# Designing a Minibinder Against a HicB Family Antitoxin

A tyrosine on an exposed β-strand marks this site on a HicB family antitoxin from Bacillota, with an aromatic helical patch on one side and charged residues on the other. The starting binder has 79 residues. All structures and binding changes described here are computed, and none has been checked by measurement.

Target: MKDNVLEYKGYYTLIRYDAHARKLRGVINGIDDYVDFSSDQVENIEQEFHQAVDDYLEFCKEVGKEPCKVYKGVFNVRIQPKLHRELVRISEMNGETLNAVVEKALQNYVQSC

Starting binder: QRSERWILLIERSPNEYFFYVRTGGRRQAARAPGDGDSLAEFEEFVRRYAAQRLAASSRDDSASAERERAVERILERLR

Co-folded model of the target and the binder:
């Protein structure tokens, strides 16, 4: 993980230094909504991020909007046709969906890291 | 002390566009029918509000370019 990445309540940000303004800045990354924050004090920037996330969630609740999720559990991948065929074969053997087989394999990989 | 924070929310519903914004202590909302006839008026409101908030900044805030890009990204998603 890079030293400038913060995570909070399932959201993340990349902190950057704005030399012109002499401030640390960030936005909530990976969502369609826009939320920013800044601080001219290093010791406060993480709290500014946490407050920005909390403010975002509260504002969503106030207006009745479902908060964006950074990770929806859906993404596109491209794999070798041979691997695709092998996964399908395994799904048939186990009586599982292809999705279930793939998720299990990914979970095993994540656990081995 | 504490810098102004922008929160821009976008939401689509079957027959309506929503734009909710909070900049500093100010809160604004815009809604438009999703049929396209009101889209130009909605876009004008969003751009004017953003321009007013950027102009009201007493310091050159280098977040201006990022905020302008966010507004345009939001508007593009409504089209």

The binder's first strand pairs with the target strand at Tyr34 and Asp36, while its second helix lies over target Tyr34 and reaches Arg16 and Arg25. Each variant is compared with the reference, the best design so far.

## 1. L9A/D60G/E66A

Predicted affinity falls sharply with L9A/D60G/E66A. Binder Leu9 packs against target Asp33, Tyr56, Phe59, Cys60 and Lys65, whereas alanine reaches only Asp33 and Lys65. Ala66 gives up the salt bridge to target Arg16, and Gly60 loses a marginal contact. The emptied hydrophobic patch is a plausible cause, though it is not tested alone.

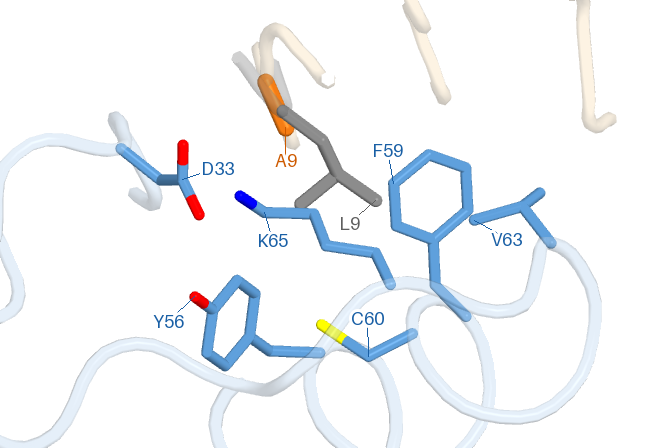
L9A beside target Asp33, Tyr56, Phe59, Cys60, Val63 and Lys65, with the old side chain gray, the new one orange and target residues blue. In every panel, a dashed line is a polar contact in that particular model; the discussion ignores those that don't recur across predictions.

## 2. L8A/D61E/A70G

L8A/D61E/A70G is expected to be a much weaker binder. No reliable complex emerges, so its contacts are unknown. In the reference, binder Leu8 and Ala70 both rest on target Tyr34, and binder Asp61 pairs with target Arg25. Trimming both neighbours of the tyrosine may leave its ring poorly covered.

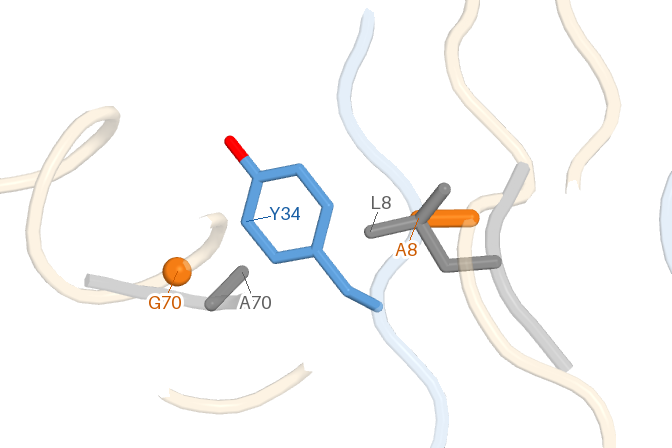
L8A and A70G around target Tyr34.

## 3. W6M/V21M/A63V

W6M/V21M/A63V is predicted to bind more tightly and becomes the reference. Binder Met6 keeps the tryptophan's contacts with target Tyr34 and Asp36, and Met21, like valine, only grazes target Phe59. Binder Val63 now packs on target Arg25, which also gains a salt bridge from binder Glu66. Better packing around this arginine may contribute.

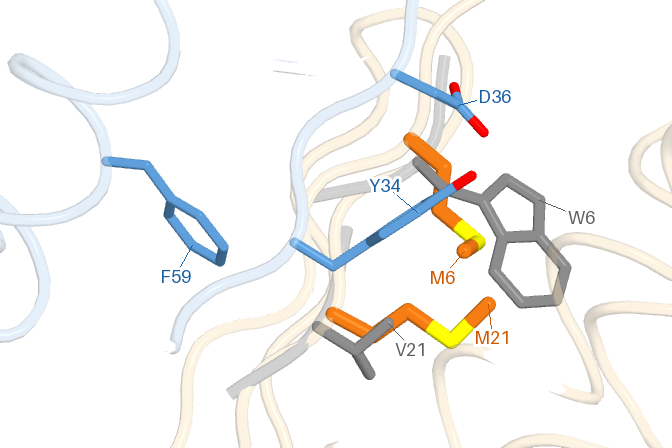
W6M and V21M with target Tyr34, Asp36 and Phe59.

## 4. E4D/A70G/I74Q

With E4D/A70G/I74Q, predicted affinity falls. Binder Asp4 keeps the salt bridge to target Lys23 but loses the backbone hydrogen bonds to Ser38, while Gln74 adds contact with target Asp32. Gly70 scarcely reaches target Tyr34, and binder Leu8 stops packing on it. Glycine may both uncover the ring and loosen the helix.

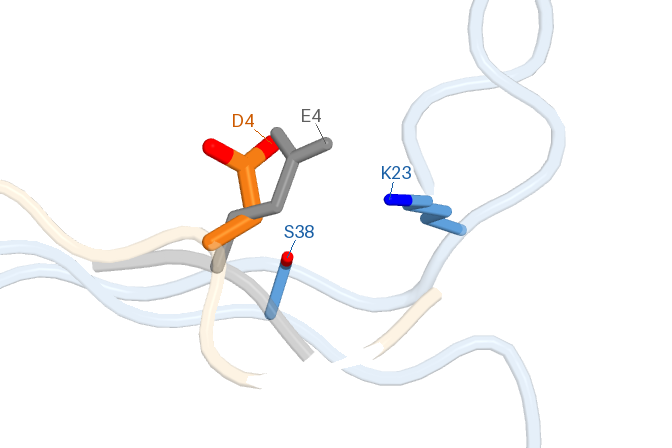
E4D beside target Lys23 and Ser38.

## 5. I7V/E11W/I74Q

I7V/E11W/I74Q is superior by the score and becomes the reference. Binder Val7 retains target Val35, Tyr56 and Phe59 but no longer touches Asp55. Trp11 packs on target Lys65, as glutamate did. Gln74 trades packing on target Asp33 for a hydrogen bond to the Asp32 backbone, a sensible role for an amide beside an acidic loop. I74Q also appears in variant 4, so it does not guarantee a gain.

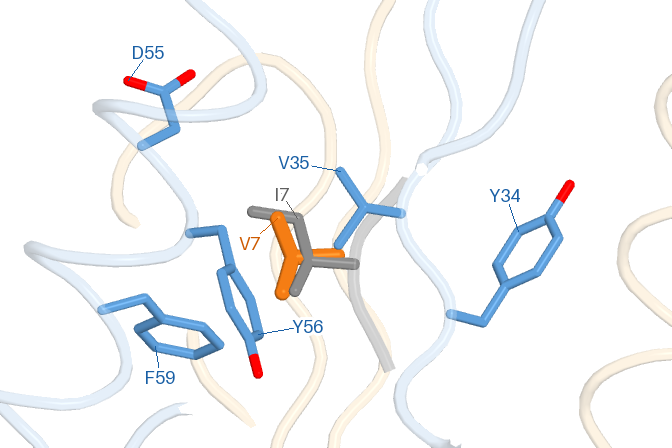
I7V among target Tyr34, Val35, Asp55, Tyr56 and Phe59.

## 6. E66W/A70L/Q74R

A large drop in predicted affinity follows E66W/A70L/Q74R. Binder Trp66 abandons the salt bridges to target Arg16 and Arg25 and settles on Tyr34, where Leu70 also packs. Arg74 preserves the bond to the target Asp32 backbone. Lost charge pairing and crowding at the tyrosine are both possible explanations.

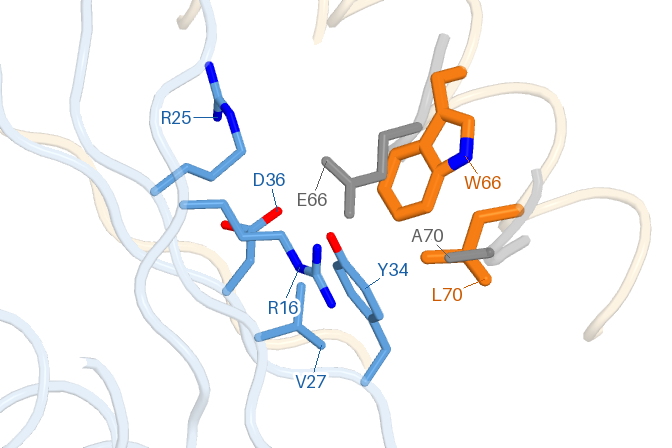
E66W and A70L with target Arg16, Arg25, Val27, Tyr34 and Asp36.

## 7. E4D/V7I/E72D

E4D/V7I/E72D leaves predicted affinity about the same, and the reference stands. Binder Asp4 loses the salt bridge to target Lys23 but keeps backbone pairing with Ser38. Ile7 regains target Asp55, and position 72 stays clear of the interface. Either branched hydrophobic residue appears to suit position 7.

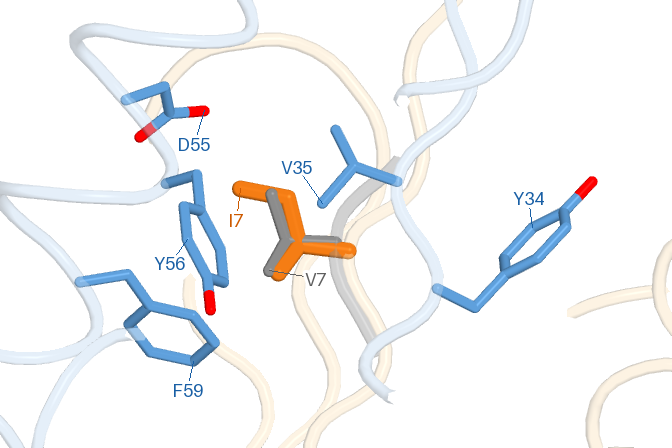
V7I among target Tyr34, Val35, Asp55, Tyr56 and Phe59.

## 8. R2P/E4T/V63I

By the score, R2P/E4T/V63I is level with the reference. Binder Pro2 lets go of target Asp40, and Thr4 exchanges the Lys23 salt bridge for a hydrogen bond to target Glu48. Binder Ile63 keeps target Arg25 and adds Ala21. The binder's N-terminal contacts seem adaptable.

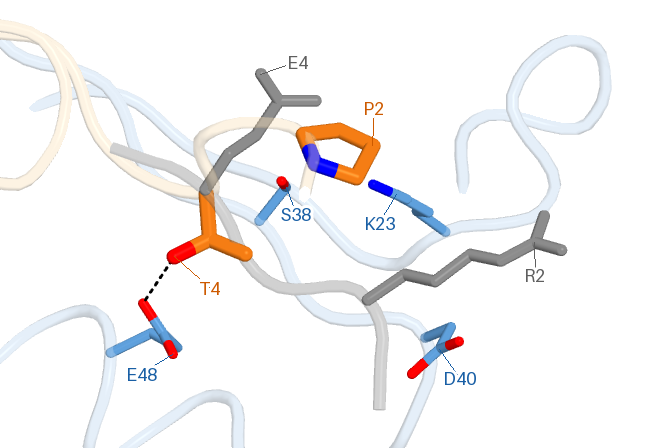
E4T and R2P with target Lys23, Ser38, Asp40 and Glu48.

## 9. L9H/W11Y/Q74L

L9H/W11Y/Q74L is predicted to bind more weakly. Binder His9 hydrogen-bonds to target Asp33 but loses Cys60 and Lys65, and binder Val7 disengages from target Tyr56 and Phe59. Tyr11 still packs on target Lys65, while Leu74 swaps the Asp32 hydrogen bond for packing on target Asp33. A polar ring probably suits the hydrophobic patch less well than leucine.

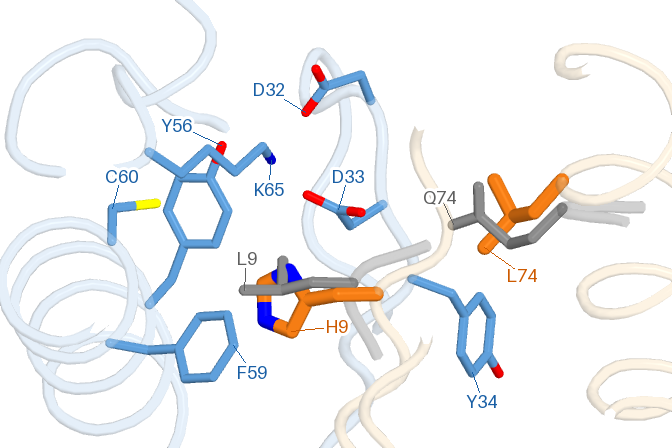
L9H and Q74L with target Asp32, Asp33, Tyr34, Tyr56, Phe59, Cys60 and Lys65.

## 10. M6W/L8A/W11E

M6W/L8A/W11E is far inferior by the score. Binder Trp6 packs on target Tyr34 and Glu11 on target Lys65, both restoring starting residues. Ala8 keeps its backbone pairing with Tyr34 but loses the side-chain contact. Both variants containing L8A fare badly, suggesting that strand pairing needs support from a larger side chain here.

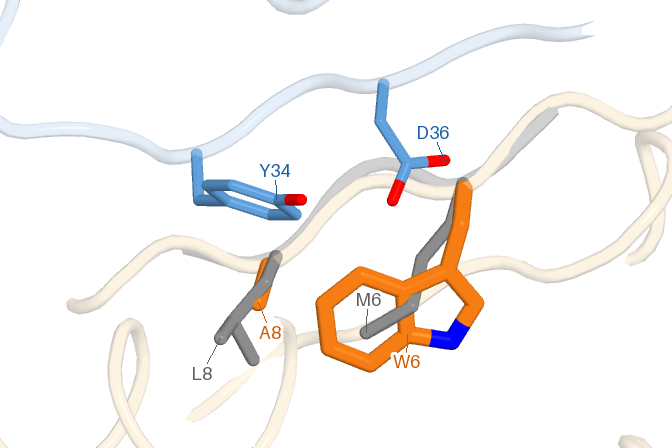
M6W and L8A beside target Tyr34 and Asp36.

## 11. R2A/E66R/R77A

For R2A/E66R/R77A, predicted affinity falls steeply. Binder Ala2 still hydrogen-bonds to target Asp40 through its backbone. Arg66 loses the salt bridges to target Arg16 and Arg25 and lies on Tyr34, while Ala77 forfeits the salt bridge to target Asp32. Because variant 8 tolerates losing binder Arg2, the two helix mutations are the likelier causes.

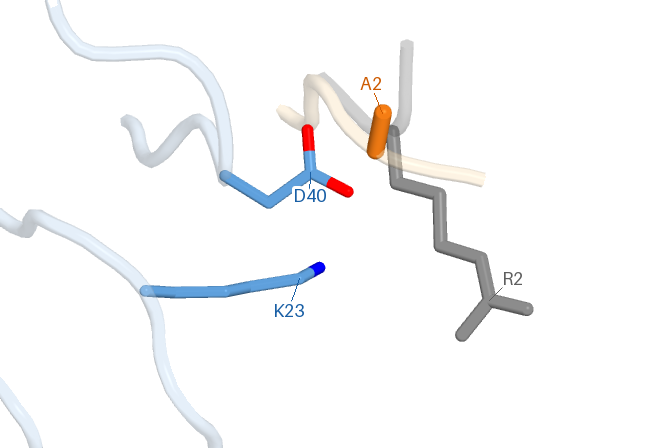
R2A near target Lys23 and Asp40.

## 12. Q1H/R2Y/Q28N

Predicted affinity barely moves with Q1H/R2Y/Q28N. Binder His1 packs on target Gln41, and Tyr2 touches target Lys23 while bonding to Asp40. Asn28 loses a faint contact with target Phe59. Extra contacts at the probably mobile terminus bring no evident benefit, and the reference is kept.

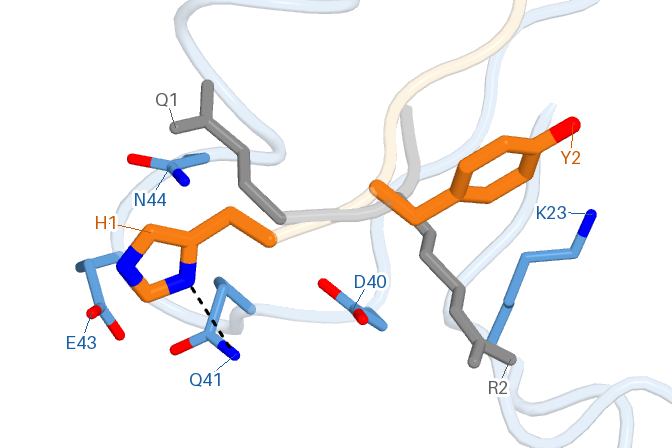
R2Y and Q1H with target Lys23, Asp40, Gln41, Glu43 and Asn44.

## 13. E4D/V7I/D60S

E4D/V7I/D60S is expected to bind about as well as the reference. Binder Asp4 again gives up target Lys23, and Ile7 again reaches target Asp55. Ser60 leaves target Ala21 to hydrogen-bond with Asp18 and pack on His20. Two neutral results with E4D make it a less likely culprit in variant 4.

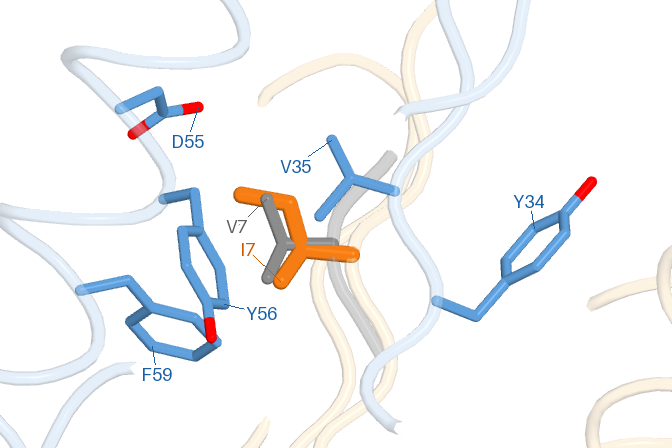
V7I with target Tyr34, Val35, Asp55, Tyr56 and Phe59.

## 14. L9F/V63Y/Q74M

L9F/V63Y/Q74M is expected to be a weaker binder. Binder Phe9 keeps all of leucine's partners and adds target Val63. Binder Tyr63 extends beyond target Arg25 to Asp36, Ser38 and the Phe37 backbone. Met74 replaces the Asp32 hydrogen bond with packing on target Asp33 and Tyr34. These broader contacts do not explain the decline, although the lost hydrogen bond or strain from bulky rings might.

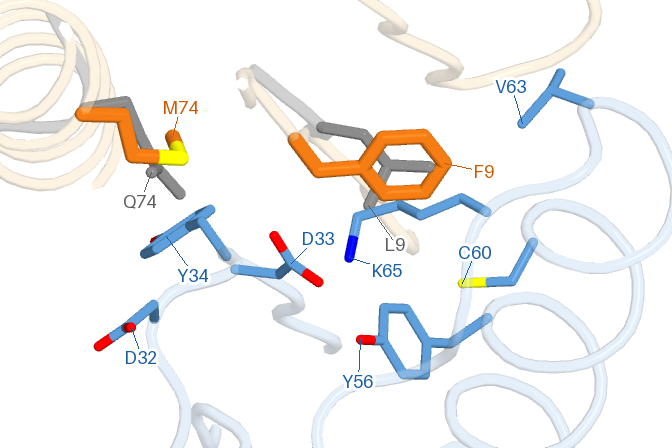
L9F and Q74M with target Asp32, Asp33, Tyr34, Tyr56, Cys60, Val63 and Lys65.

## 15. L8W/E66W/Q74S

L8W/E66W/Q74S produces no clear change in predicted affinity and is not carried forward. Binder Trp8 maintains both pairing and packing with target Tyr34, while Ser74 loses the bond to target Asp32. Trp66 again sacrifices both salt bridges, but here lies on target Arg25 and Ser38. Those bridges are therefore replaceable in this setting, which shifts suspicion in variant 6 toward A70L, Q74R or their combination with the tryptophan.

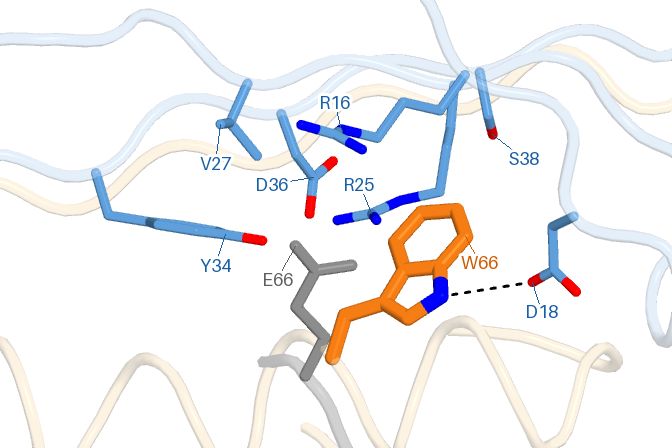
E66W with target Arg16, Asp18, Arg25, Val27, Tyr34, Asp36 and Ser38.

## 16. R22Y/S62D/R67K

R22Y/S62D/R67K ties with the reference by the score and does not replace it. Binder Tyr22 packs on target Phe59, as arginine did, and Asp62 loses the hydrogen bond to target Asp18. Lys67 preserves packing on target Tyr34 and the salt bridge to Asp36, so either basic residue appears to serve.

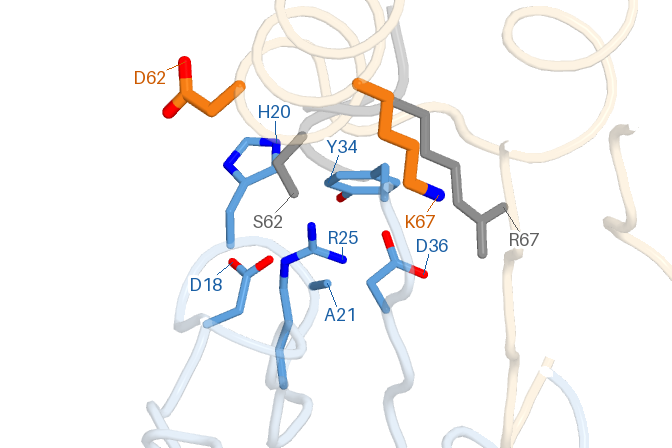
R67K and S62D with target Asp18, His20, Ala21, Arg25, Tyr34 and Asp36.

## What the target wants

The best design is variant 5, which carries W6M/I7V/E11W/V21M/A63V/I74Q. It has a confidently modelled interface and is predicted to bind far more tightly than the starting design.

Final binder: QRSERMVLLIWRSPNEYFFYMRTGGRRQAARAPGDGDSLAEFEEFVRRYAAQRLAASSRDDSVSAERERAVERQLERLR

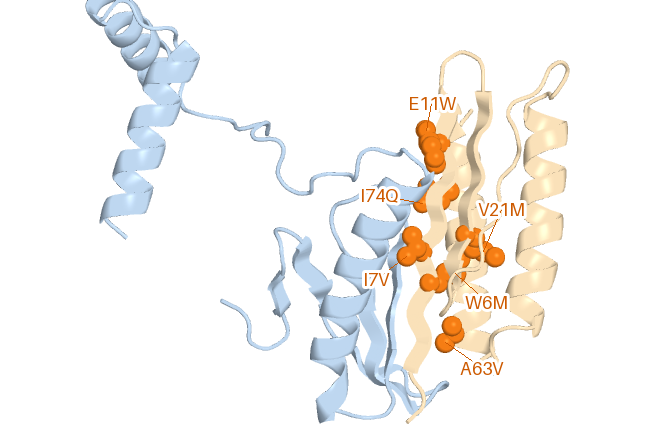
The final complex, with the target pale blue, the binder pale orange and side chains that differ from the start as orange spheres.

The predictions favor a binder strand whose positions 4, 6 and 8 pair with target Ser38, Asp36 and Tyr34. Around target Tyr34, they favor a large hydrophobic residue at binder position 8 and alanine at 70. The target's Tyr56/Phe59 patch is best served by valine or isoleucine at binder position 7 and leucine at 9.

Along the binder helix, the favored pattern is valine or isoleucine at 63, glutamate at 66 facing the target's arginines, a basic residue at 67 for target Asp36, and Gln74 and Arg77 beside target Asp32. Tryptophan at 66 and serine at 74 are tolerated in one combination, and the N-terminus is permissive.

The predictions argue against alanine at binder position 8, any tested replacement of Leu9, glycine or leucine at 70, and reversing the charge at 66 while removing Arg77. Because every variant combines several mutations, these preferences remain inferences.